Side-chain changes in a minibinder against a DUF2442 domain-containing protein

The target was a DUF2442 domain-containing protein from Geobacteraceae.

Target sequence: MYWDVISATVTNHLEFSVTFADGLSGRVKLLPTHLHGVFAPLGDPDMFNRLQVSDGFVSWPGNIDLAPDAMYEAIRRDGEWLLD

Starting binder sequence: GKIILEFPHALVPSASEIVNLAKEVAKKYGAGGIKVEKRYMDDPPGPYTQHEIKVLLDQNLYRFYIQLRKLGVSEEKAVKIKRELKRKAYKLIQ

Modelled complex:
């Protein structure tokens, strides 16, 4: 699918850039207000830096992942995805 | 085939309704032979913001789409199922 993530790179704490299969690119930023429940472990830089891409989506250890189609829509619309 | 949907605490109030919608929409697009079951994650309870709930729902629906594809549902059908399911499921978390 066009929304498949092909690369992702941590650019700062709680921030990464992504490129999708169709060449769209942008950034994703997790604000501290999003770091609850499932997402709470990402507040640790050692955990956040373990970002990886597999099978077209981004993930972290502990089955923490983000939907690439939702990510694509936000980046296409706004140039970035702010998770607040 | 069988699909298991795993629900974090943020989605527990809507989990059964989301599974029922997934079955109904899959049947509409010719994938009604696929069984859908729910399982709960062992994750911290809330509170959760509405944005966090939406992000987790989108993740859940994307995982459903991927499992449909792994069971041999065509990309065209799986996308239609995911899009309609998303529209309906968003009303459940409003």
């Amino acid at each position: 699918m066009y929304w498949d993530v092909i690369s992702a790179t941590v650019t700062n704490h709680l921030e990464f850039s992504v490129t999708f299969a169709d060449g769209l690119s942008g950034r994703v930023k997790l604000l501290p207000t999003h770091l609850h429940g499932v997402f709470a472990p990402l507040g640790d830089p050692d955990m956040f830096n373990r970002l990886q891409v597999s099978d077209g989506f981004v993930s972290w250890p502990g089955n923490i992942d983000l939907a690439p189609d939702a990510m694509y829509e936000a980046i296409r619309r706004d140039g970035e995805w702010l998770l607040d | 085939g069988k699909i298991i949907l795993e629900f974090p605490h943020a989605l527990v109030p809507s989990a059964s309704e989301i599974v029922n919608l997934a079955k109904e929409v899959a049947k509409k697009y010719g994938a009604g032979g696929i069984k859908v079951e729910k399982r709960y994650m062992d994750d911290p309870p809330g509170p959760y913001t509405q944005h966090e709930i939406k992000v987790l729902l989108d993740q859940n629906l994307y995982r459903f789409y991927i499992q449909l594809r792994k069971l041999g549902v065509s990309e065209e059908k799986a996308v239609k199922i995911k899009r309609e399911l998303k529209r309906k499921a968003y009303k459940l978390i409003q």

All structures and binding effects described here came from computation rather than experiment.

The first variant combined p.Pro44Ser with p.Val55Phe and was predicted to be severely damaging. Binder Pro44, in a loop, had rested against target Gly37, which serine only grazed. On the binder's second helix, Phe55 kept valine's contacts with target His34, Phe39 and Trp81 and reached Leu66 and Leu83, but binder Glu52 and Leu56 lost contacts nearby. The ring may have crowded its neighbours, though the serine could also have been responsible.

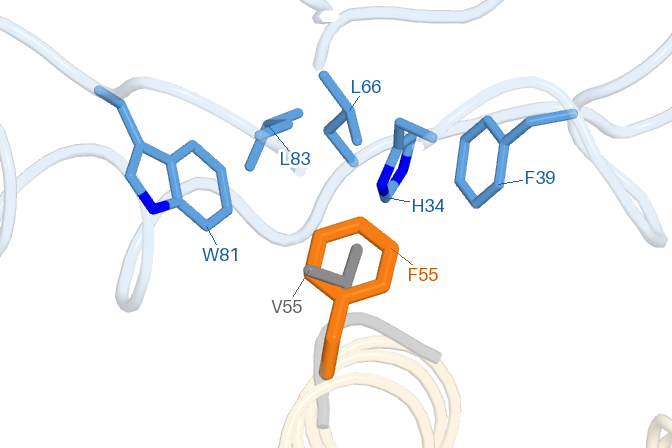
The p.Val55Phe change, with the old side chain in gray, the new one in orange, and target His34, Phe39, Leu66, Trp81 and Leu83 in blue. Dashes in these pictures mark polar contacts in a single prediction; a bond that most other predictions lack is treated as absent in the text.

The change p.His51Gln was predicted to be neutral. On the second helix, histidine had lain against target Leu83 and hydrogen-bonded to Asp84. Glutamine gave up the Leu83 contact but bonded to the backbone of target Leu82 and Asp84, so one polar side chain apparently substituted for another. The starting sequence remained the working design.

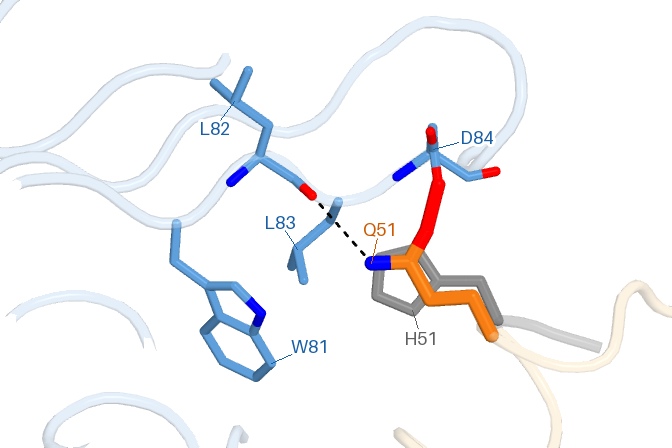
The p.His51Gln change beside target Trp81, Leu82, Leu83 and Asp84.

Together, p.Glu52Arg and p.Gln59Leu were predicted to be strongly deleterious. Binder Glu52 had touched target His34 and hydrogen-bonded to His36, whereas arginine only brushed His36. Further along the same helix, Leu59 met target Phe39, Asp65 and Leu66 but could not reproduce glutamine's hydrogen bonds to Asp65. The binder shifted on the target, plausibly through the loss of either polar anchor or both.

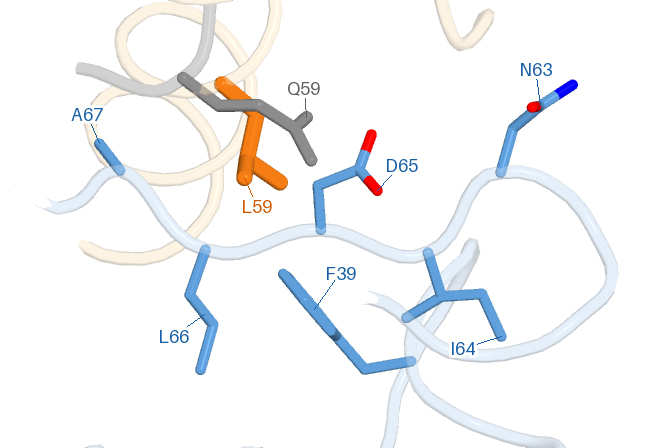
The p.Gln59Leu change near target Phe39, Asp65 and Leu66.

Pairing p.Val55Pro with p.Leu56Phe was also predicted to be very damaging. Of valine's partners on the target, proline kept His34 and lost Phe39 and Trp81. Binder Phe56 touched target Val38 and Phe39, just as leucine had. Proline lacks the backbone amide hydrogen that a helix uses, which made it the natural suspect, but the two changes were not separated.

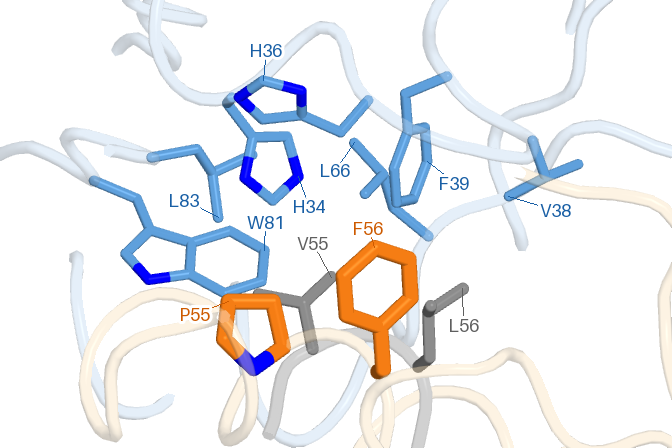
The p.Val55Pro and p.Leu56Phe changes near target His34, Val38, Phe39 and Trp81.

On its own, p.Val55Trp was predicted to be deleterious. Tryptophan retained target His34 and Phe39 and exchanged Trp81 for Leu83. The binder's loop made new contacts, but its Leu56 left target Val38, and its Tyr62 left target Phe57 and Ala67. The large ring probably kept the helix from seating as it had with valine.

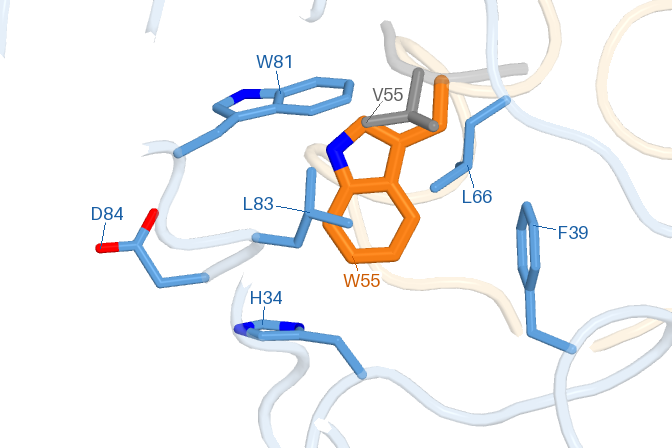
The p.Val55Trp change among target His34, Phe39, Trp81 and Leu83.

The next variant, p.Asp58Glu, was predicted to be tolerated. Both acids touched target Ala70 from the second helix. The longer glutamate brought its charge close to target Asp69, and binder Lys82 lost contact with target Trp3, but neither had an evident net cost. The working design stayed the same.

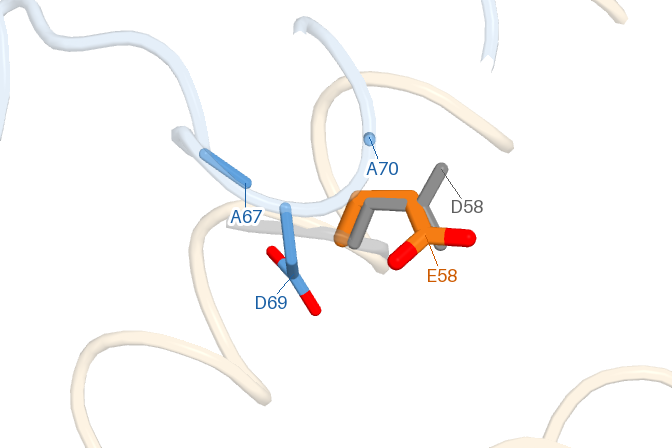
The p.Asp58Glu change beside target Ala67, Asp69 and Ala70.

On the binder's third helix, p.Glu75Val was predicted to be highly deleterious. Glutamate had lain against target Met1, and with valine the binder could no longer be placed reliably. That modest contact did not readily explain so large an effect, although a short, branched side chain is generally less suited to a helix.

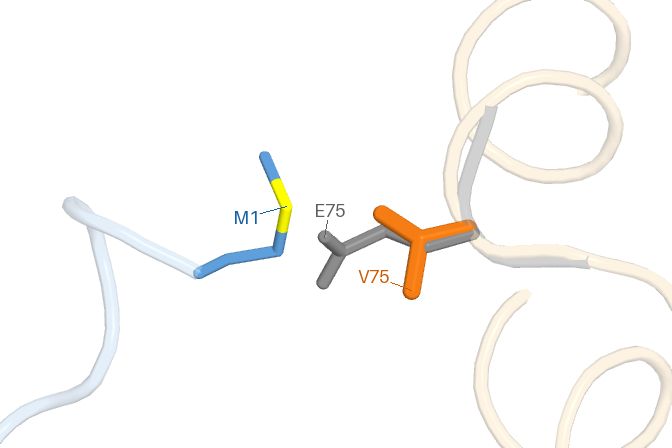
The p.Glu75Val variant laid onto the earlier design's pose, beside target Met1.

A neutral outcome was predicted for p.Arg83Lys, on the same helix. Arginine had hydrogen-bonded to target Tyr2, while lysine found no lasting partner, and target Trp3 exchanged contact with binder Val79 for binder Tyr62. The bond to Tyr2 seemed dispensable, but the change offered no gain and was not kept.

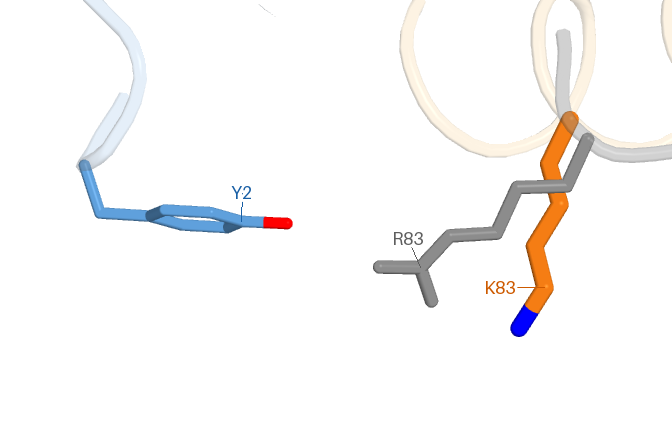
The p.Arg83Lys change beside target Tyr2.

The combination of p.Arg63Leu and p.Glu75Ser was predicted to be severely damaging. It removed the salt bridge from binder Arg63, on the second helix, to target Asp65, along with the glutamate beside target Met1. No dependable binding arrangement emerged. Since replacing Glu75 alone had already been costly, the result could not be pinned on the salt bridge.

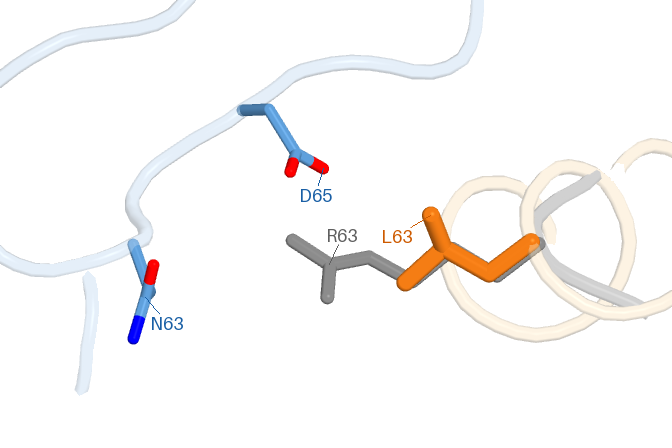
The p.Arg63Leu change near target Asn63 and Asp65, with the variant laid onto the earlier design's pose.

With p.Gln59Met and p.Arg63Tyr, the predicted effect was again strongly deleterious. Binder Gln59 and Arg63, a helical turn apart, had both engaged target Asp65, through hydrogen bonds and a salt bridge respectively. The variant's position on the target was uncertain, perhaps because neither methionine nor tyrosine could compensate for that carboxylate's charge.

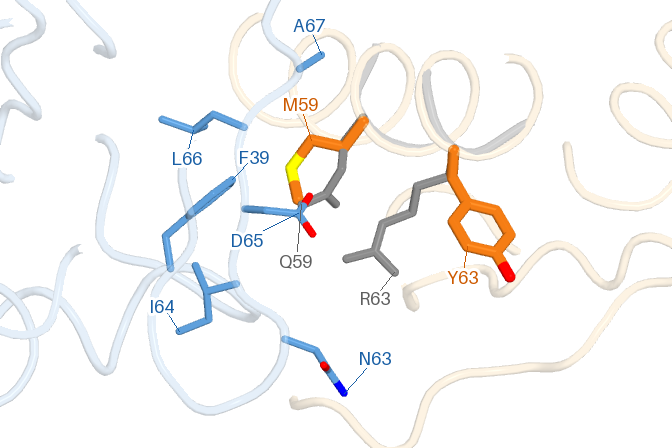
The p.Gln59Met and p.Arg63Tyr changes near target Phe39, Asn63 and Asp65, with the variant laid onto the earlier design's pose.

The single change p.Lys82Phe was predicted to be beneficial. On the third helix, lysine had lain against target Trp3 and formed a salt bridge with Asp69. Phenylalanine touched both, and its ring probably made a better partner for the tryptophan. Meanwhile binder Lys86, originally paired with target Glu73, took up a salt bridge to Asp69, and binder Tyr62 reached target Trp3. This variant became the working design.

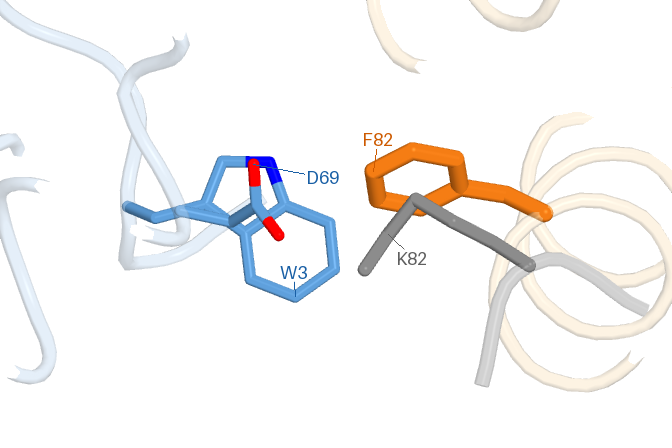
The p.Lys82Phe change beside target Trp3 and Asp69.

Adding p.Asp58Ile and p.Ile66Tyr to it was predicted to be very damaging. Binder Asp58 had touched target Ala70, while Ile66, further along the second helix, had only skimmed target Asp55 and Phe57. The new pair yielded no trustworthy model of the complex, and those light original contacts did not reveal which change was at fault.

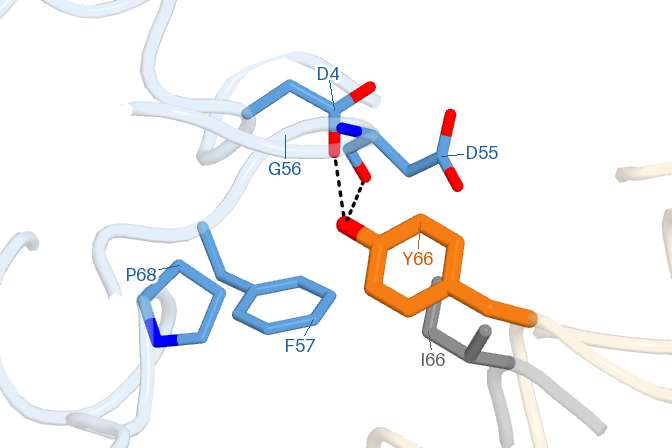
The p.Ile66Tyr change near target Asp55, Gly56, Phe57 and Pro68.

In the binder's loop, p.Asp43Leu was predicted to be strongly deleterious. Aspartate had touched target Val38, and leucine reached Gly37 as well. However, binder Tyr48 lost target Gly37, and binder Leu56 lost target Val38 and Phe39. The greasier side chain seemed to gain its local contact at the expense of the surrounding fit.

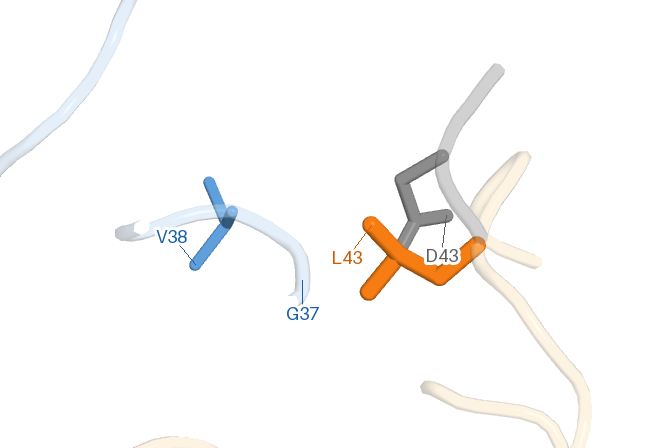
The p.Asp43Leu change beside target Gly37 and Val38.

Severe damage was predicted for p.Lys86Asn as well. In the working design, binder Lys86 supplied the salt bridge to target Asp69 that position 82 no longer could. Asparagine is shorter and uncharged, and the binder carrying it had no well-defined placement, suggesting that this acidic patch needed a positive partner.

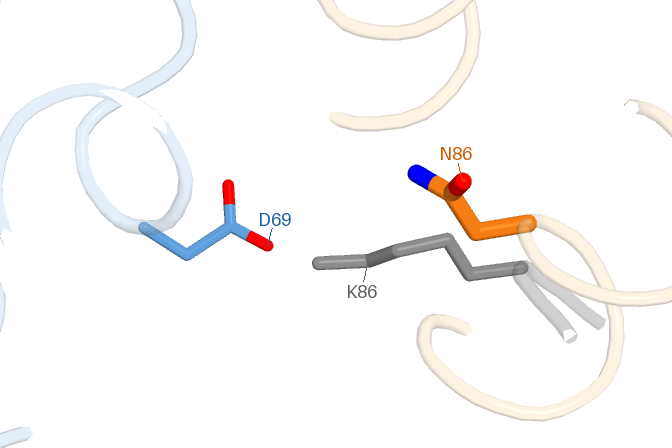
The p.Lys86Asn change beside target Asp69.

The variant carrying p.Glu6Gln and p.Leu56Asp was predicted to be tolerated. On the binder's first strand, Glu6 had scarcely reached target Asn63, and glutamine made no persistent contact. Asp56 largely withdrew from target Val38 and Phe39, while binder Met41 gained contact with Val38 and may have compensated. Leucine's packing therefore appeared less essential than it looked, but neither change was carried forward.

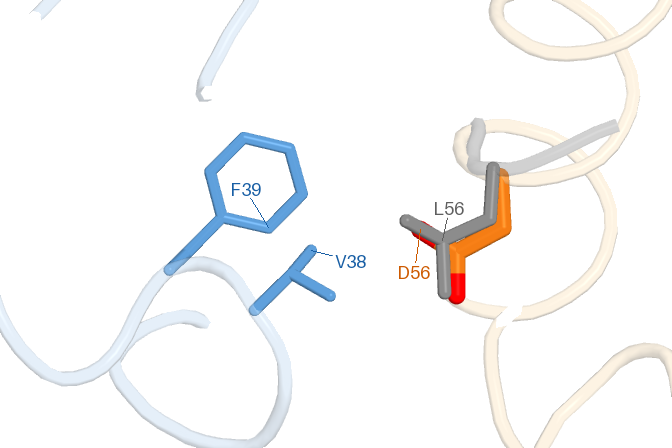
The p.Leu56Asp change beside target Val38 and Phe39.

Combining p.Tyr48Thr with p.Arg63Gln was predicted to be highly damaging. The binder's loop residue Tyr48 had lain against target His36 and Gly37, and its Arg63 had bonded to the backbone of target Asn63 and paired with Asp65. The modelled complex became unreliable. Loss of the ring, the charge or both could have accounted for that.

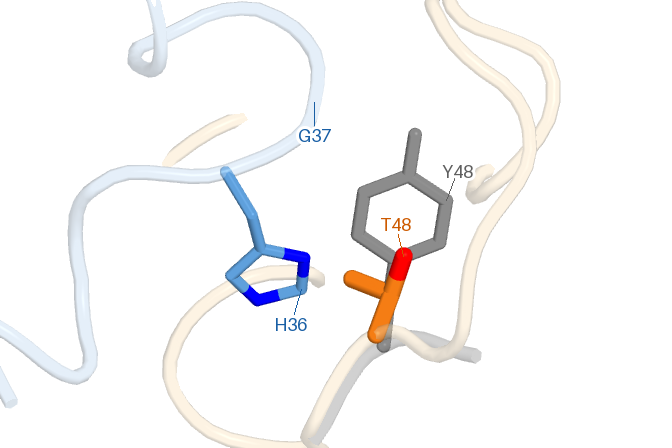
The p.Tyr48Thr variant laid onto the earlier design's pose, near target His36 and Gly37.

The changes p.Glu52Leu and p.Ile66Arg were together predicted to be advantageous. Leu52 gave up glutamate's hydrogen bond to target His36 but nestled among His34, His36 and Phe39, rings well suited to a nonpolar partner. Arg66 went well beyond isoleucine's glancing contacts, lying against target Phe57 and making a salt bridge and a backbone hydrogen bond with Asp55, whose pairing with binder Lys70 was lost. In the binder's loop, Pro44 reached target Ala40, Pro47 met target His36, and Pro45 formed a backbone hydrogen bond with target Gly37. Either change could have supplied the gain, and both entered the working design.

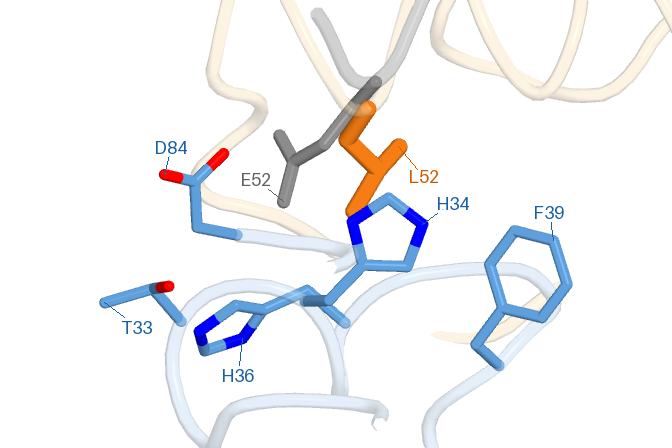
The p.Glu52Leu change among target His34, His36 and Phe39.

On that background, p.Val55Ile with p.Tyr62Phe was predicted to be deleterious. Each kept its predecessor's contacts, with Ile55 adding target Leu83, and Phe62 adding target Trp3 to Phe57, Ala67 and Pro68. Yet binder Leu52 lost target His36, and the loop lost its hold on target Ala40 and its bond to Gly37. Extra bulk at position 55 would fit the earlier results, though the missing tyrosine hydroxyl might also have mattered.

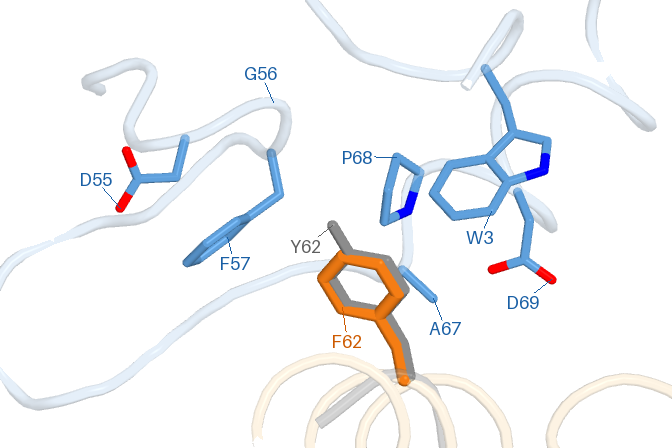
The p.Tyr62Phe change near target Trp3, Phe57, Ala67 and Pro68.

The change p.Leu56Tyr was predicted to be damaging. Tyrosine preserved leucine's contacts with target Val38 and Phe39 and added a hydrogen bond to the Val38 backbone. However, binder Asp43, Pro44 and Pro45 lost their respective links to target Val38, Ala40 and Gly37. The ring probably displaced the loop, consistent with the poor result for the variant containing Phe56 and the tolerance of the smaller aspartate.

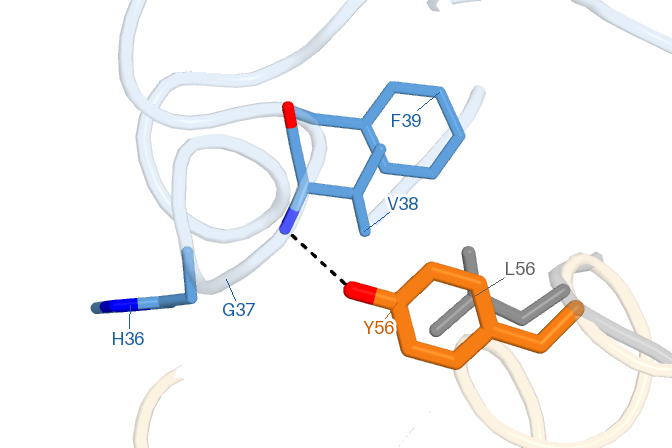
The p.Leu56Tyr change near target His36, Gly37, Val38 and Phe39.

The best design overall carried p.Glu52Leu, p.Ile66Arg and p.Lys82Phe. It was predicted to bind far better than the starting design, and its interface was modelled with confidence.

Final binder sequence: GKIILEFPHALVPSASEIVNLAKEVAKKYGAGGIKVEKRYMDDPPGPYTQHLIKVLLDQNLYRFYRQLRKLGVSEEKAVKIFRELKRKAYKLIQ

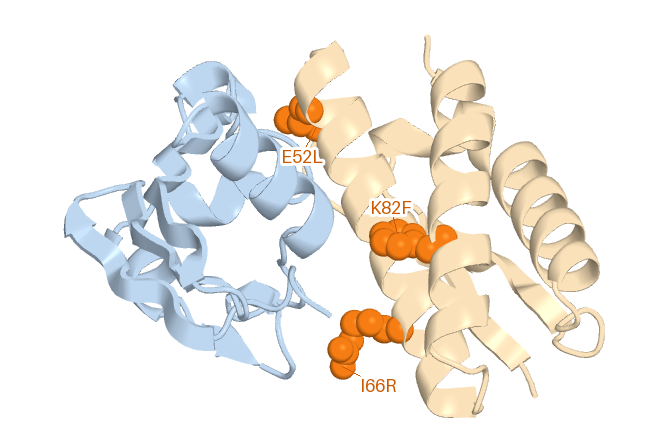
The whole final complex, with the target in pale blue, the binder in pale orange and the side chains that differ from the start as orange spheres.

For this target, the predictions favored compact nonpolar side chains on the binder's second helix, with Leu52 and Val55 facing target His34 and Phe39, and Leu56 beside target Val38. Every variant that replaced Val55 fared worse, while position 56 seemed to accept a small side chain more readily than a ring. Aromatic residues suited other sites, with binder Phe82 against target Trp3 and binder Tyr62 against target Phe57 and Pro68.

The target's acidic residues were best served in the models by polar or positive partners: binder Gln59 and Arg63 for Asp65, Arg66 for Asp55, Lys86 for Asp69, and histidine or glutamine at position 51 for Asp84. Of the charged pairs, only the one involving Lys86 was tested by a lone change. The predictions also favored keeping binder Glu75 and Asp43, whereas positions 58 and 83 accepted conservative replacements. They argued against leaving Asp65 or Asp69 without a countercharge, putting proline in the second helix, and adding bulk that won a local contact while unseating the helix or the loop along target His36 to Ala40.